# Nanobody substitutions against a bacterial plasmid stabilization system protein

Target, a bacterial plasmid stabilization system protein: MYQVIVLPKALKDLSNLDKSIAKRVTDKLMWLSDKIETINPLALKSNLSGFYKLKIGGYRALYDIDHIKKIIYVHKIGHRKEIYKY

Starting nanobody, numbered sequentially along the chain: QVQLVESGGGSVQAGGSLRLSCAASGQTSSINVMGWFRQAPGKEREGVAALLTRIGIAYYADSVKGRFTVSLDNAKNTVYLQMNSLKPEDTALYYCAAAVEAHLGWTSEEEYDYWGQGTQVTVSA

Computed backbone of the complex, before any changes:
Amino acid sequence: MYQVIVLPKALKDLSNLDKSIAKRVTDKLMWLSDKIETINPLALKSNLSGFYKLKIGGYRALYDIDHIKKIIYVHKIGHRKEIYKY
Amino acid sequence: QVQLVESGGGSVQAGGSLRLSCAASGQTSSINVMGWFRQAPGKEREGVAALLTRIGIAYYADSVKGRFTVSLDNAKNTVYLQMNSLKPEDTALYYCAAAVEAHLGWTSEEEYDYWGQGTQVTVSA
């Protein structure tokens, strides 16, 4: 089972969301950590190798994965129109 | 560098309520997760509830959902566990724990950096 660490920028992003939306995001991230070994997450093709995005309704969480340590690092969270600005 | 002190444990009849407190002192601004664990006699310690302190999102074990509520008083650096509709199976030593990293693995004891000494909750039939 992978661990999820919410990095400082993403934690600030969560703090700016309505609590119900933030809860859905964290629930989906925990779902991802449970399913990661059975899913082929899409690569973030336009920017960097190894970065992925998770869809949560109109929101996105940008993450990468350390498969050796089995850690998912969450870098940014935002609305789908805003996520690439950071 | 963070000390945690639990209080509010005691004895109560089934159906009753108790509120546990976990007062944090020291470098408390570095804490991003506060969790409650419990250990019943003859059982392994298990996660009960947790709170992402900066954003106020709480998680609960299925066995306590709807009965227990975790909350934070920022001014006092104190986390509470309101336990309602208590059952004999809730009898356990309850521990408060705190973590510096904002991890979502709230049931994993190894993710917590600081632990309290525990407070006993006893629920009689």
């Amino acid at each position: 089972m992978y661990q999820v660490i919410v990095l400082p920028k993403a934690l600030k992003d969560l703090s700016n969301l309505d609590k119900s939306i933030a809860k859905r995001v964290t629930d989906k991230l925990m779902w991802l950590s449970d399913k990661i070994e059975t899913i082929n997450p899409l690569a973030l093709k336009s920017n960097l190798s190894g970065f992925y995005k998770l869809k949560i309704g109109g929101y996105r969480a940008l993450y990468d994965i350390d498969h050796i340590k089995k850690i998912i690092y969450v870098h940014k969270i935002g609305h789908r129109k805003e996520i690439y600005k950071y | 560098q963070v000390q945690l002190v639990e209080s509010g444990g005691g004895s109560v009849q089934a159906g009753g309520s108790l509120r546990l407190s976990c007062a944090a002192s020291g470098q408390t601004s570095s804490i991003n997760v506060m969790g409650w664990f419990r250990q019943a006699p003859g059982k392994e310690r298990e996660g009960v509830a947790a709170l992402l302190t900066r954003i106020g999102i709480a998680y609960y074990a299925d066995s306590v959902k709807g009965r227990f509520t975790v909350s934070l008083d920022n001014a006092k650096n104190t986390v509470y566990l309101q336990m309602n509709s208590l059952k004999p199976e809730d009898t356990a030593l309850y521990y408060c724990a705190a973590a510096v990293e904002a991890h979502l693995g709230w049931t994993s004891e190894e993710e917590y950096d600081y632990w309290g000494q525990g407070t006993q909750v006893t629920v009689s039939a």

All structures were computed rather than measured, as was each change's effect on binding.

## Trial 1: asparagine 32 to methionine

This CDR1 substitution was expected to hurt relative to the starting design, the first baseline. Both side chains only grazed target Leu11, so the greasier methionine gained nothing, though the contacts did not explain the decline.

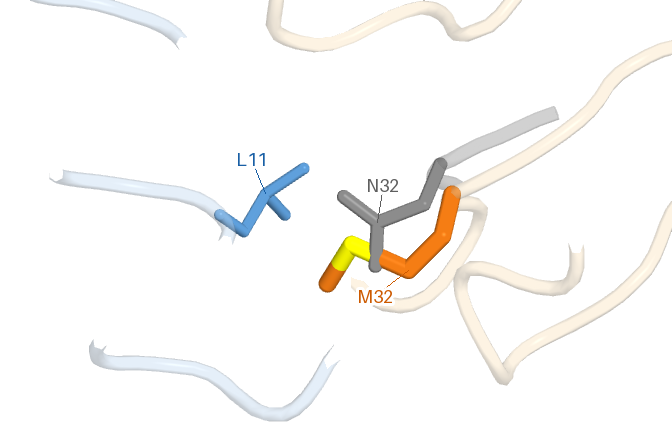
Asparagine 32 to methionine beside target Leu11, with the old side chain gray, the new one orange and target residues blue. These views use one predicted model apiece and draw its polar contacts as dashes; a bond that most other predictions lack is treated as absent in the text.

## Trial 2: asparagine 32 to arginine, glycine 105 to serine

Predicted affinity fell with this pair. Binder Asn32 had brushed target Leu11, and Gly105 in CDR3 had brushed target Gln3. The variant could not be placed reliably, leaving the cause unclear.

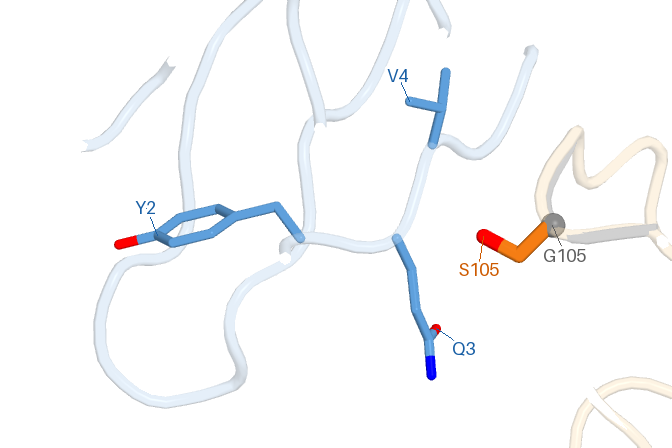
Glycine 105 to serine, with target Tyr2, Gln3 and Val4.

## Trial 3: isoleucine 57 to tryptophan

This CDR2 substitution was predicted to be very harmful. Binder Ile57 had rested against Ala22 and Lys23 on a target helix. Tryptophan gave no dependable model, perhaps because its broad ring did not fit there.

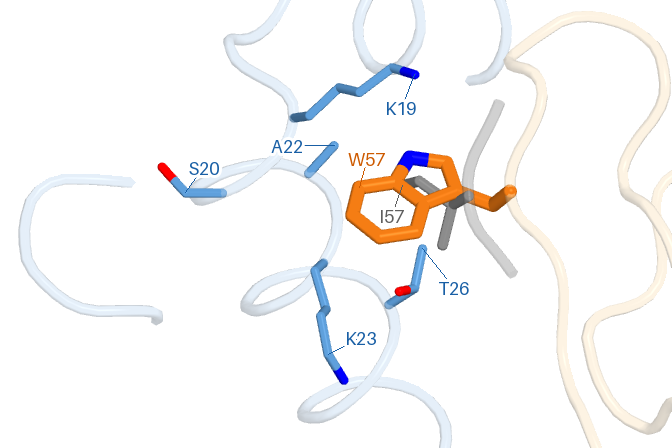
Isoleucine 57 to tryptophan, with target Lys19, Ala22, Lys23 and Thr26.

## Trial 4: isoleucine 57 to leucine, tyrosine 59 to valine

The variant was far inferior by the score, and its binding position was uncertain. Next to Ile57, binder Tyr59 had lain against target Lys23 and Met30 and hydrogen-bonded to Thr26. Valine lacks that reach and the hydroxyl, although the reshaping at 57 may also have mattered.

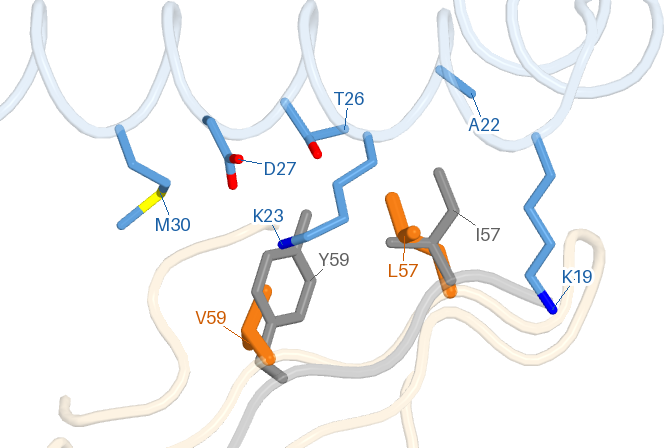
Isoleucine 57 to leucine and tyrosine 59 to valine, with target Ala22, Lys23, Thr26 and Met30.

## Trial 5: histidine 103 to phenylalanine

Predicted affinity rose sharply, making this CDR3 variant the baseline. Histidine had only skimmed target Val4, whereas phenylalanine settled against Gln3 on the same strand. Binder Glu101 also gained contact with target Ile5, and the Gly105 backbone hydrogen-bonded to Gln3. The nonpolar ring appeared to seat the whole loop better.

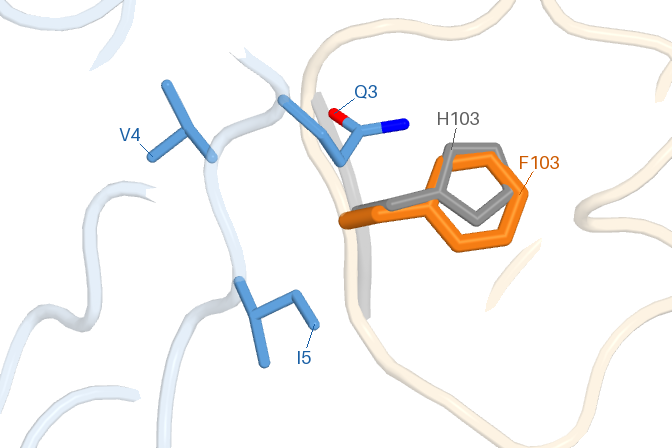
Histidine 103 to phenylalanine, with target Gln3, Val4 and Ile5.

## Trial 6: isoleucine 57 to alanine, leucine 104 to alanine

Together these were expected to reduce affinity greatly, and no reliable complex emerged. Binder Leu104 in CDR3 had paired its backbone with target Val4 while nestling among Val4, Val6, Thr26, Leu29 and Met30. Alanine would leave that largely hydrophobic pocket underfilled, though trimming Ile57 could have contributed.

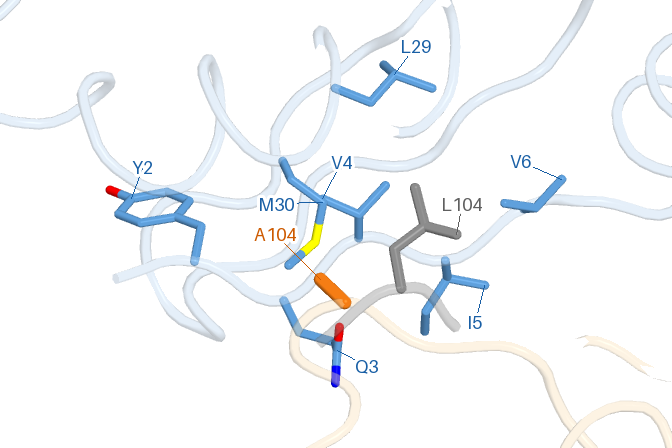
Leucine 104 to alanine, overlaid on the earlier design's pose, with target Val4, Val6, Leu29 and Met30.

## Trial 7: leucine 52 to tyrosine, glycine 105 to aspartate

This combination was expected to hurt badly. Binder Leu52 in CDR2 had made no consistent contact, while Gly105 had bonded to target Gln3 through its backbone. With no trustworthy model, crowding by tyrosine and repulsion between aspartate and target Asp34 were only possible explanations.

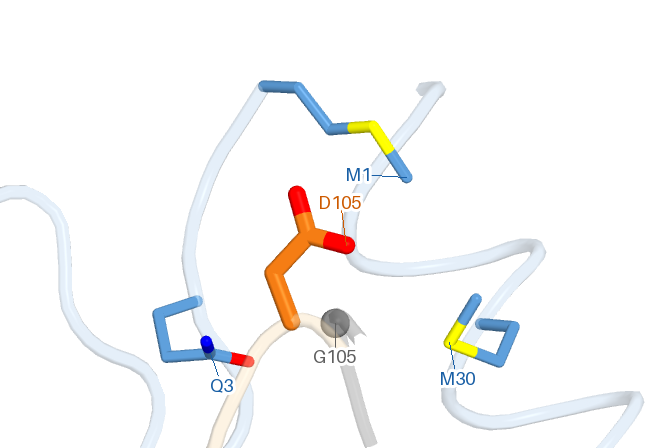
Glycine 105 to aspartate, overlaid on the earlier design's pose, with target Met1, Gln3 and Met30.

## Trial 8: alanine 58 to threonine, phenylalanine 103 to tyrosine

Predicted affinity fell steeply. Binder position 58 in CDR2 stayed at the fringe of target Lys23. Tyr103 kept the Gln3 contact and reached Ile5, and binder Ser108 hydrogen-bonded to Gln3, but the Glu101 contact and Gly105 backbone bond gained in trial 5 vanished. The added hydroxyl may have unsettled the loop, though it was not tested alone.

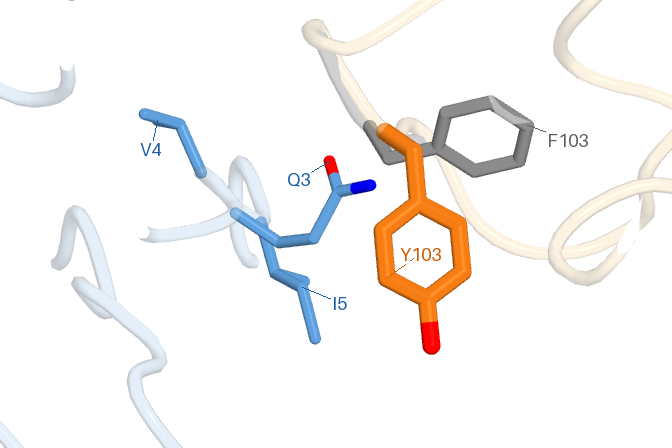
Phenylalanine 103 to tyrosine, with target Gln3, Val4 and Ile5.

## Trial 9: isoleucine 57 to tryptophan, tryptophan 106 to valine

The pair was predicted to be strongly harmful and left the docking uncertain. Binder Trp106 in CDR3 had met target Met30 only lightly. Tryptophan at 57 had already been damaging by itself, so little could be inferred about valine.

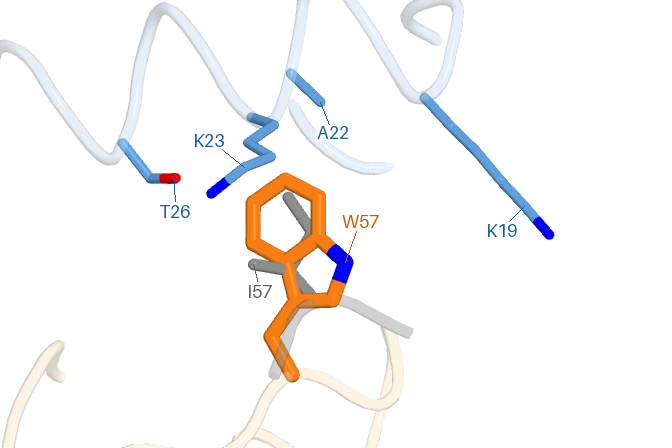
Isoleucine 57 to tryptophan, with target Lys19, Ala22, Lys23 and Thr26.

## Trial 10: isoleucine 55 to phenylalanine

This CDR2 substitution was far inferior by the score. Binder Ile55 had fitted against the target's helical Leu14 and Ser15. Phenylalanine yielded no convincing arrangement, suggesting too little room for a ring.

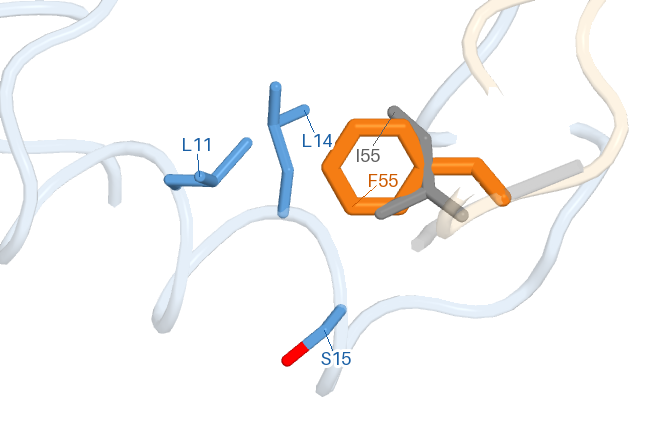
Isoleucine 55 to phenylalanine, with target Leu11, Leu14 and Ser15.

## Trial 11: leucine 104 to lysine

Lysine was expected to reduce affinity severely, and the complex could not be modelled with confidence. Binder Leu104 had sat among target Val4, Val6, Leu29 and Met30, a pocket that probably could not compensate for burying a charge.

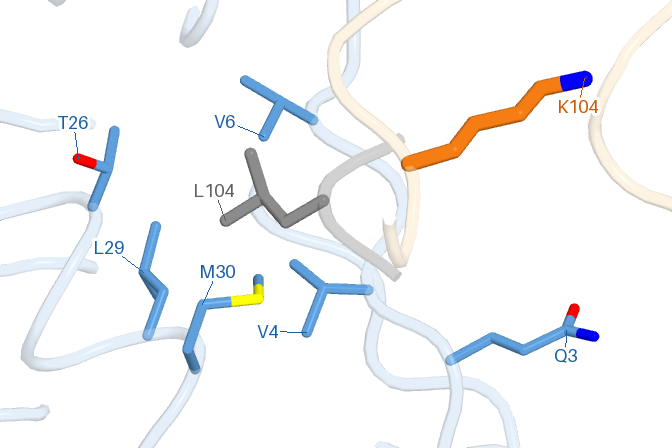
Leucine 104 to lysine, with target Val4, Val6, Thr26, Leu29 and Met30.

## Trial 12: alanine 102 to phenylalanine, leucine 104 to methionine

Predicted affinity dropped heavily, with no dependable structure. Binder Ala102 in CDR3 had touched target Leu11 and paired its backbone with Val6, much as Leu104 did with Val4. A ring might have obstructed this close strand pairing, or flexible methionine might have filled the pocket poorly.

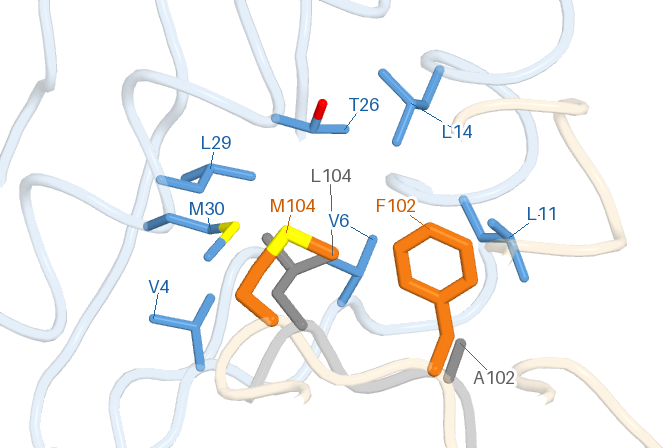
Alanine 102 to phenylalanine and leucine 104 to methionine, with target Val4, Val6, Leu11 and Met30.

## Trial 13: arginine 54 to lysine, isoleucine 55 to valine

These CDR2 substitutions were expected to help, and both entered the baseline. Binder Arg54 had leaned on target Leu11, whereas lysine merely brushed Ser15. Val55 kept the Leu14 and Ser15 contacts, binder Leu52 now met Leu11, and Tyr59 renewed its contact with Lys23. Smaller side chains may have let the loop settle closer, but neither earned separate credit.

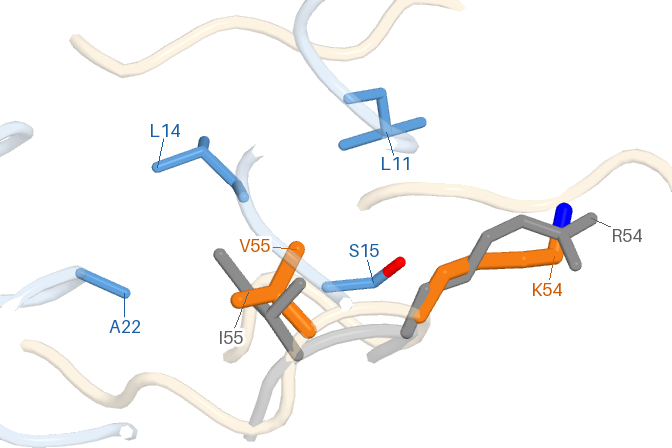
Arginine 54 to lysine and isoleucine 55 to valine, with target Leu11, Leu14 and Ser15.

## Trial 14: isoleucine 57 to serine, glycine 105 to histidine

The pair was predicted to be harmless but no better, so the baseline stood. Binder Ser57 scarcely reached target Ala22 and Lys23, and Val55 lost Ser15, while Asn32 gained Leu11. His105 kept the backbone bond to Gln3, lay against target Met1, Gln3 and Met30, and hydrogen-bonded to Ser33 and the Tyr2 backbone. Gains in CDR3 plausibly offset losses in CDR2.

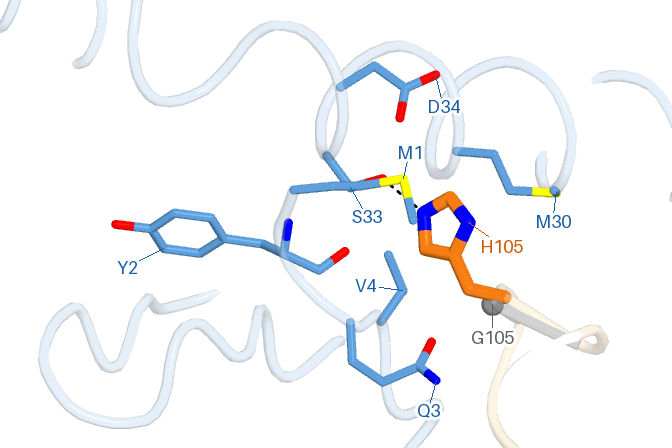
Glycine 105 to histidine, with target Met1, Tyr2, Gln3, Met30 and Ser33.

## Trial 15: leucine 52 to tyrosine, alanine 102 to glutamine

This variant was expected to hurt considerably and could not be positioned reliably. Binder Leu52 and Ala102 had both touched target Leu11. Enlarging either could have crowded that patch and disturbed the backbone pairing with target Val6.

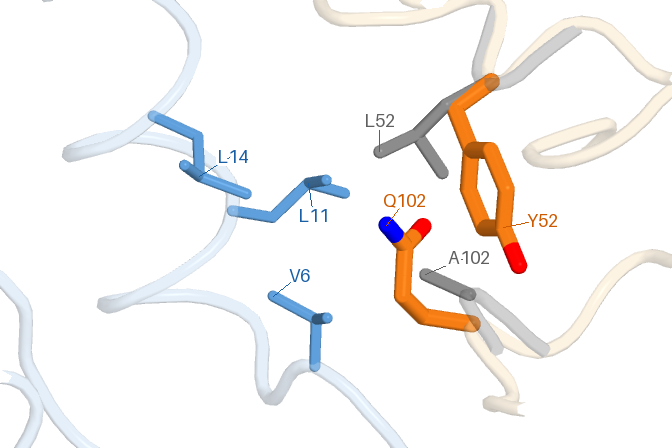
Leucine 52 to tyrosine and alanine 102 to glutamine, overlaid on the earlier design's pose, with target Val6, Leu11 and Leu14.

## Trial 16: leucine 52 to asparagine, serine 108 to threonine

A large fall in affinity was predicted. Binder Asn52 retained only a glancing contact with target Leu11, and Thr108 in CDR3 lost serine's faint touch on Gln3. The nanobody shifted, and its Val55, Ile57 and Tyr59 lost target Ser15, Ala22 and Lys23, respectively. Replacing a nonpolar support with an amide may have loosened CDR2, though threonine's part was unresolved.

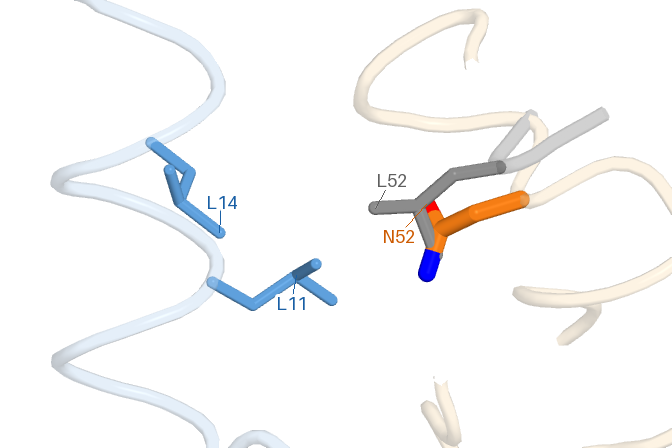
Leucine 52 to asparagine, with target Leu11 and Leu14.

## Trial 17: glycine 105 to lysine, glutamate 111 to methionine

These CDR3 substitutions were expected to enhance affinity and were carried into the baseline. Binder Lys105 preserved the backbone bond to target Gln3 and stretched along Gln3 and Met30. It also hydrogen-bonded to Ser33 and the Tyr2 backbone and formed a salt bridge with Asp34. Met111 rested on Gln3 as glutamate had. The contacts pointed to lysine's reach and charge, but it was not tested alone.

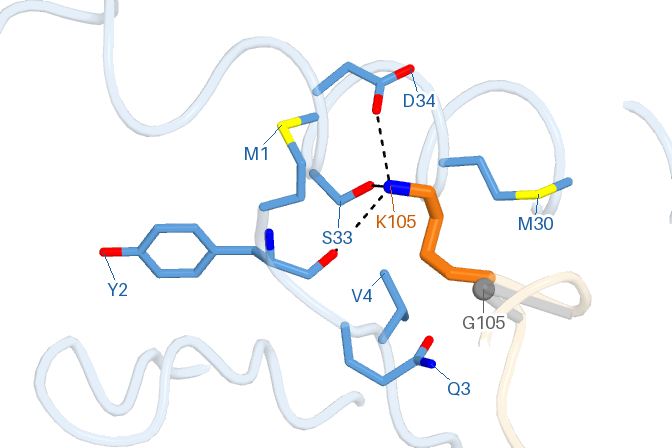
Glycine 105 to lysine, with target Tyr2, Gln3, Met30, Ser33 and Asp34.

## Trial 18: isoleucine 57 to tyrosine, phenylalanine 103 to threonine

The result was markedly inferior by the score. Binder Tyr57 only grazed target Lys19 and Lys23, and Thr103 only grazed Gln3 and Val4. Binder Leu52 lost Leu11, and Tyr59 lost both Lys23 and its bond to Thr26. New contacts from binder Lys105 to Val4 and Glu110 to Gln3 apparently could not make up for the looser fit of both loops.

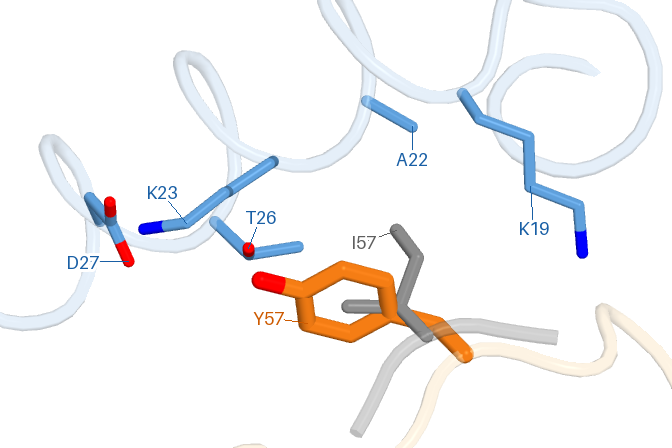
Isoleucine 57 to tyrosine, with target Lys19, Ala22, Lys23 and Thr26.

## Trial 19: glycine 56 to histidine, methionine 111 to asparagine

Predicted affinity held about level, and the baseline was kept. Binder Gly56 in CDR2 had brushed target Lys19, to which His56 made a backbone hydrogen bond. Asn111 stayed against target Gln3 and added a hydrogen bond, while binder Lys54 replaced Leu52 against Leu11. The extra bonds brought no net gain, perhaps because they only replaced bonds to water.

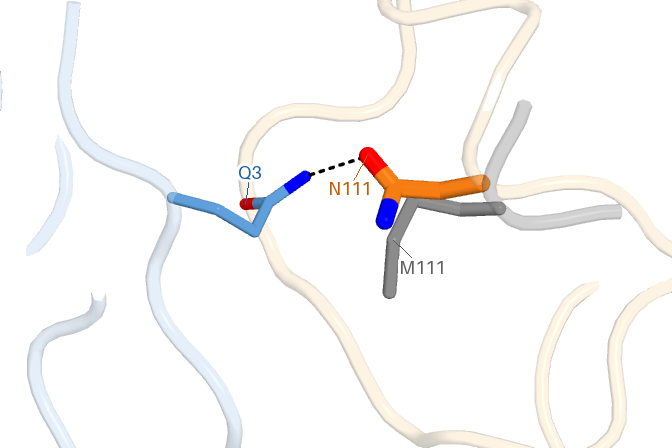
Methionine 111 to asparagine, with target Gln3.

## The final design

The best design came from trial 17, with a confidently modelled interface and predicted affinity far above the start. It carried arginine 54 to lysine, isoleucine 55 to valine, histidine 103 to phenylalanine, glycine 105 to lysine and glutamate 111 to methionine.

Final sequence: QVQLVESGGGSVQAGGSLRLSCAASGQTSSINVMGWFRQAPGKEREGVAALLTKVGIAYYADSVKGRFTVSLDNAKNTVYLQMNSLKPEDTALYYCAAAVEAFLKWTSEEMYDYWGQGTQVTVSA

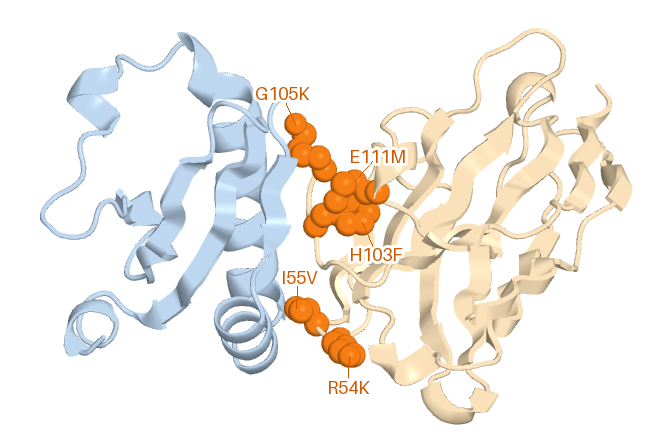
The final complex, with the target pale blue, the binder pale orange and side chains differing from the start as orange spheres.

## What this target wants from a binder

The predictions favored a CDR3 paired with the target's first strand, through the backbones of binder Ala102 and Leu104. They supported a small residue at 102, phenylalanine at 103 against target Gln3, and leucine at 104 in the pocket of target Val4, Val6, Thr26, Leu29 and Met30. At binder 105, a long, positive hydrogen-bond donor appeared to suit target Ser33 and Asp34. Position 111 accepted varied chemistry.

In CDR2, the models favored compact aliphatic side chains against the target's helices: Leu52 on Leu11, Val55 on Leu14 and Ser15, and Ile57 on Ala22 and Lys23. Binder Tyr59 supplied a ring against target Lys23 and Met30 and a hydrogen bond to Thr26.

The clearest predicted liabilities were phenylalanine at binder 55, tryptophan at 57 and lysine at 104. Paired substitutions also argued, less directly, against enlarging 102, shortening 59, putting tyrosine or threonine at 103, or replacing Leu52 with tyrosine or asparagine.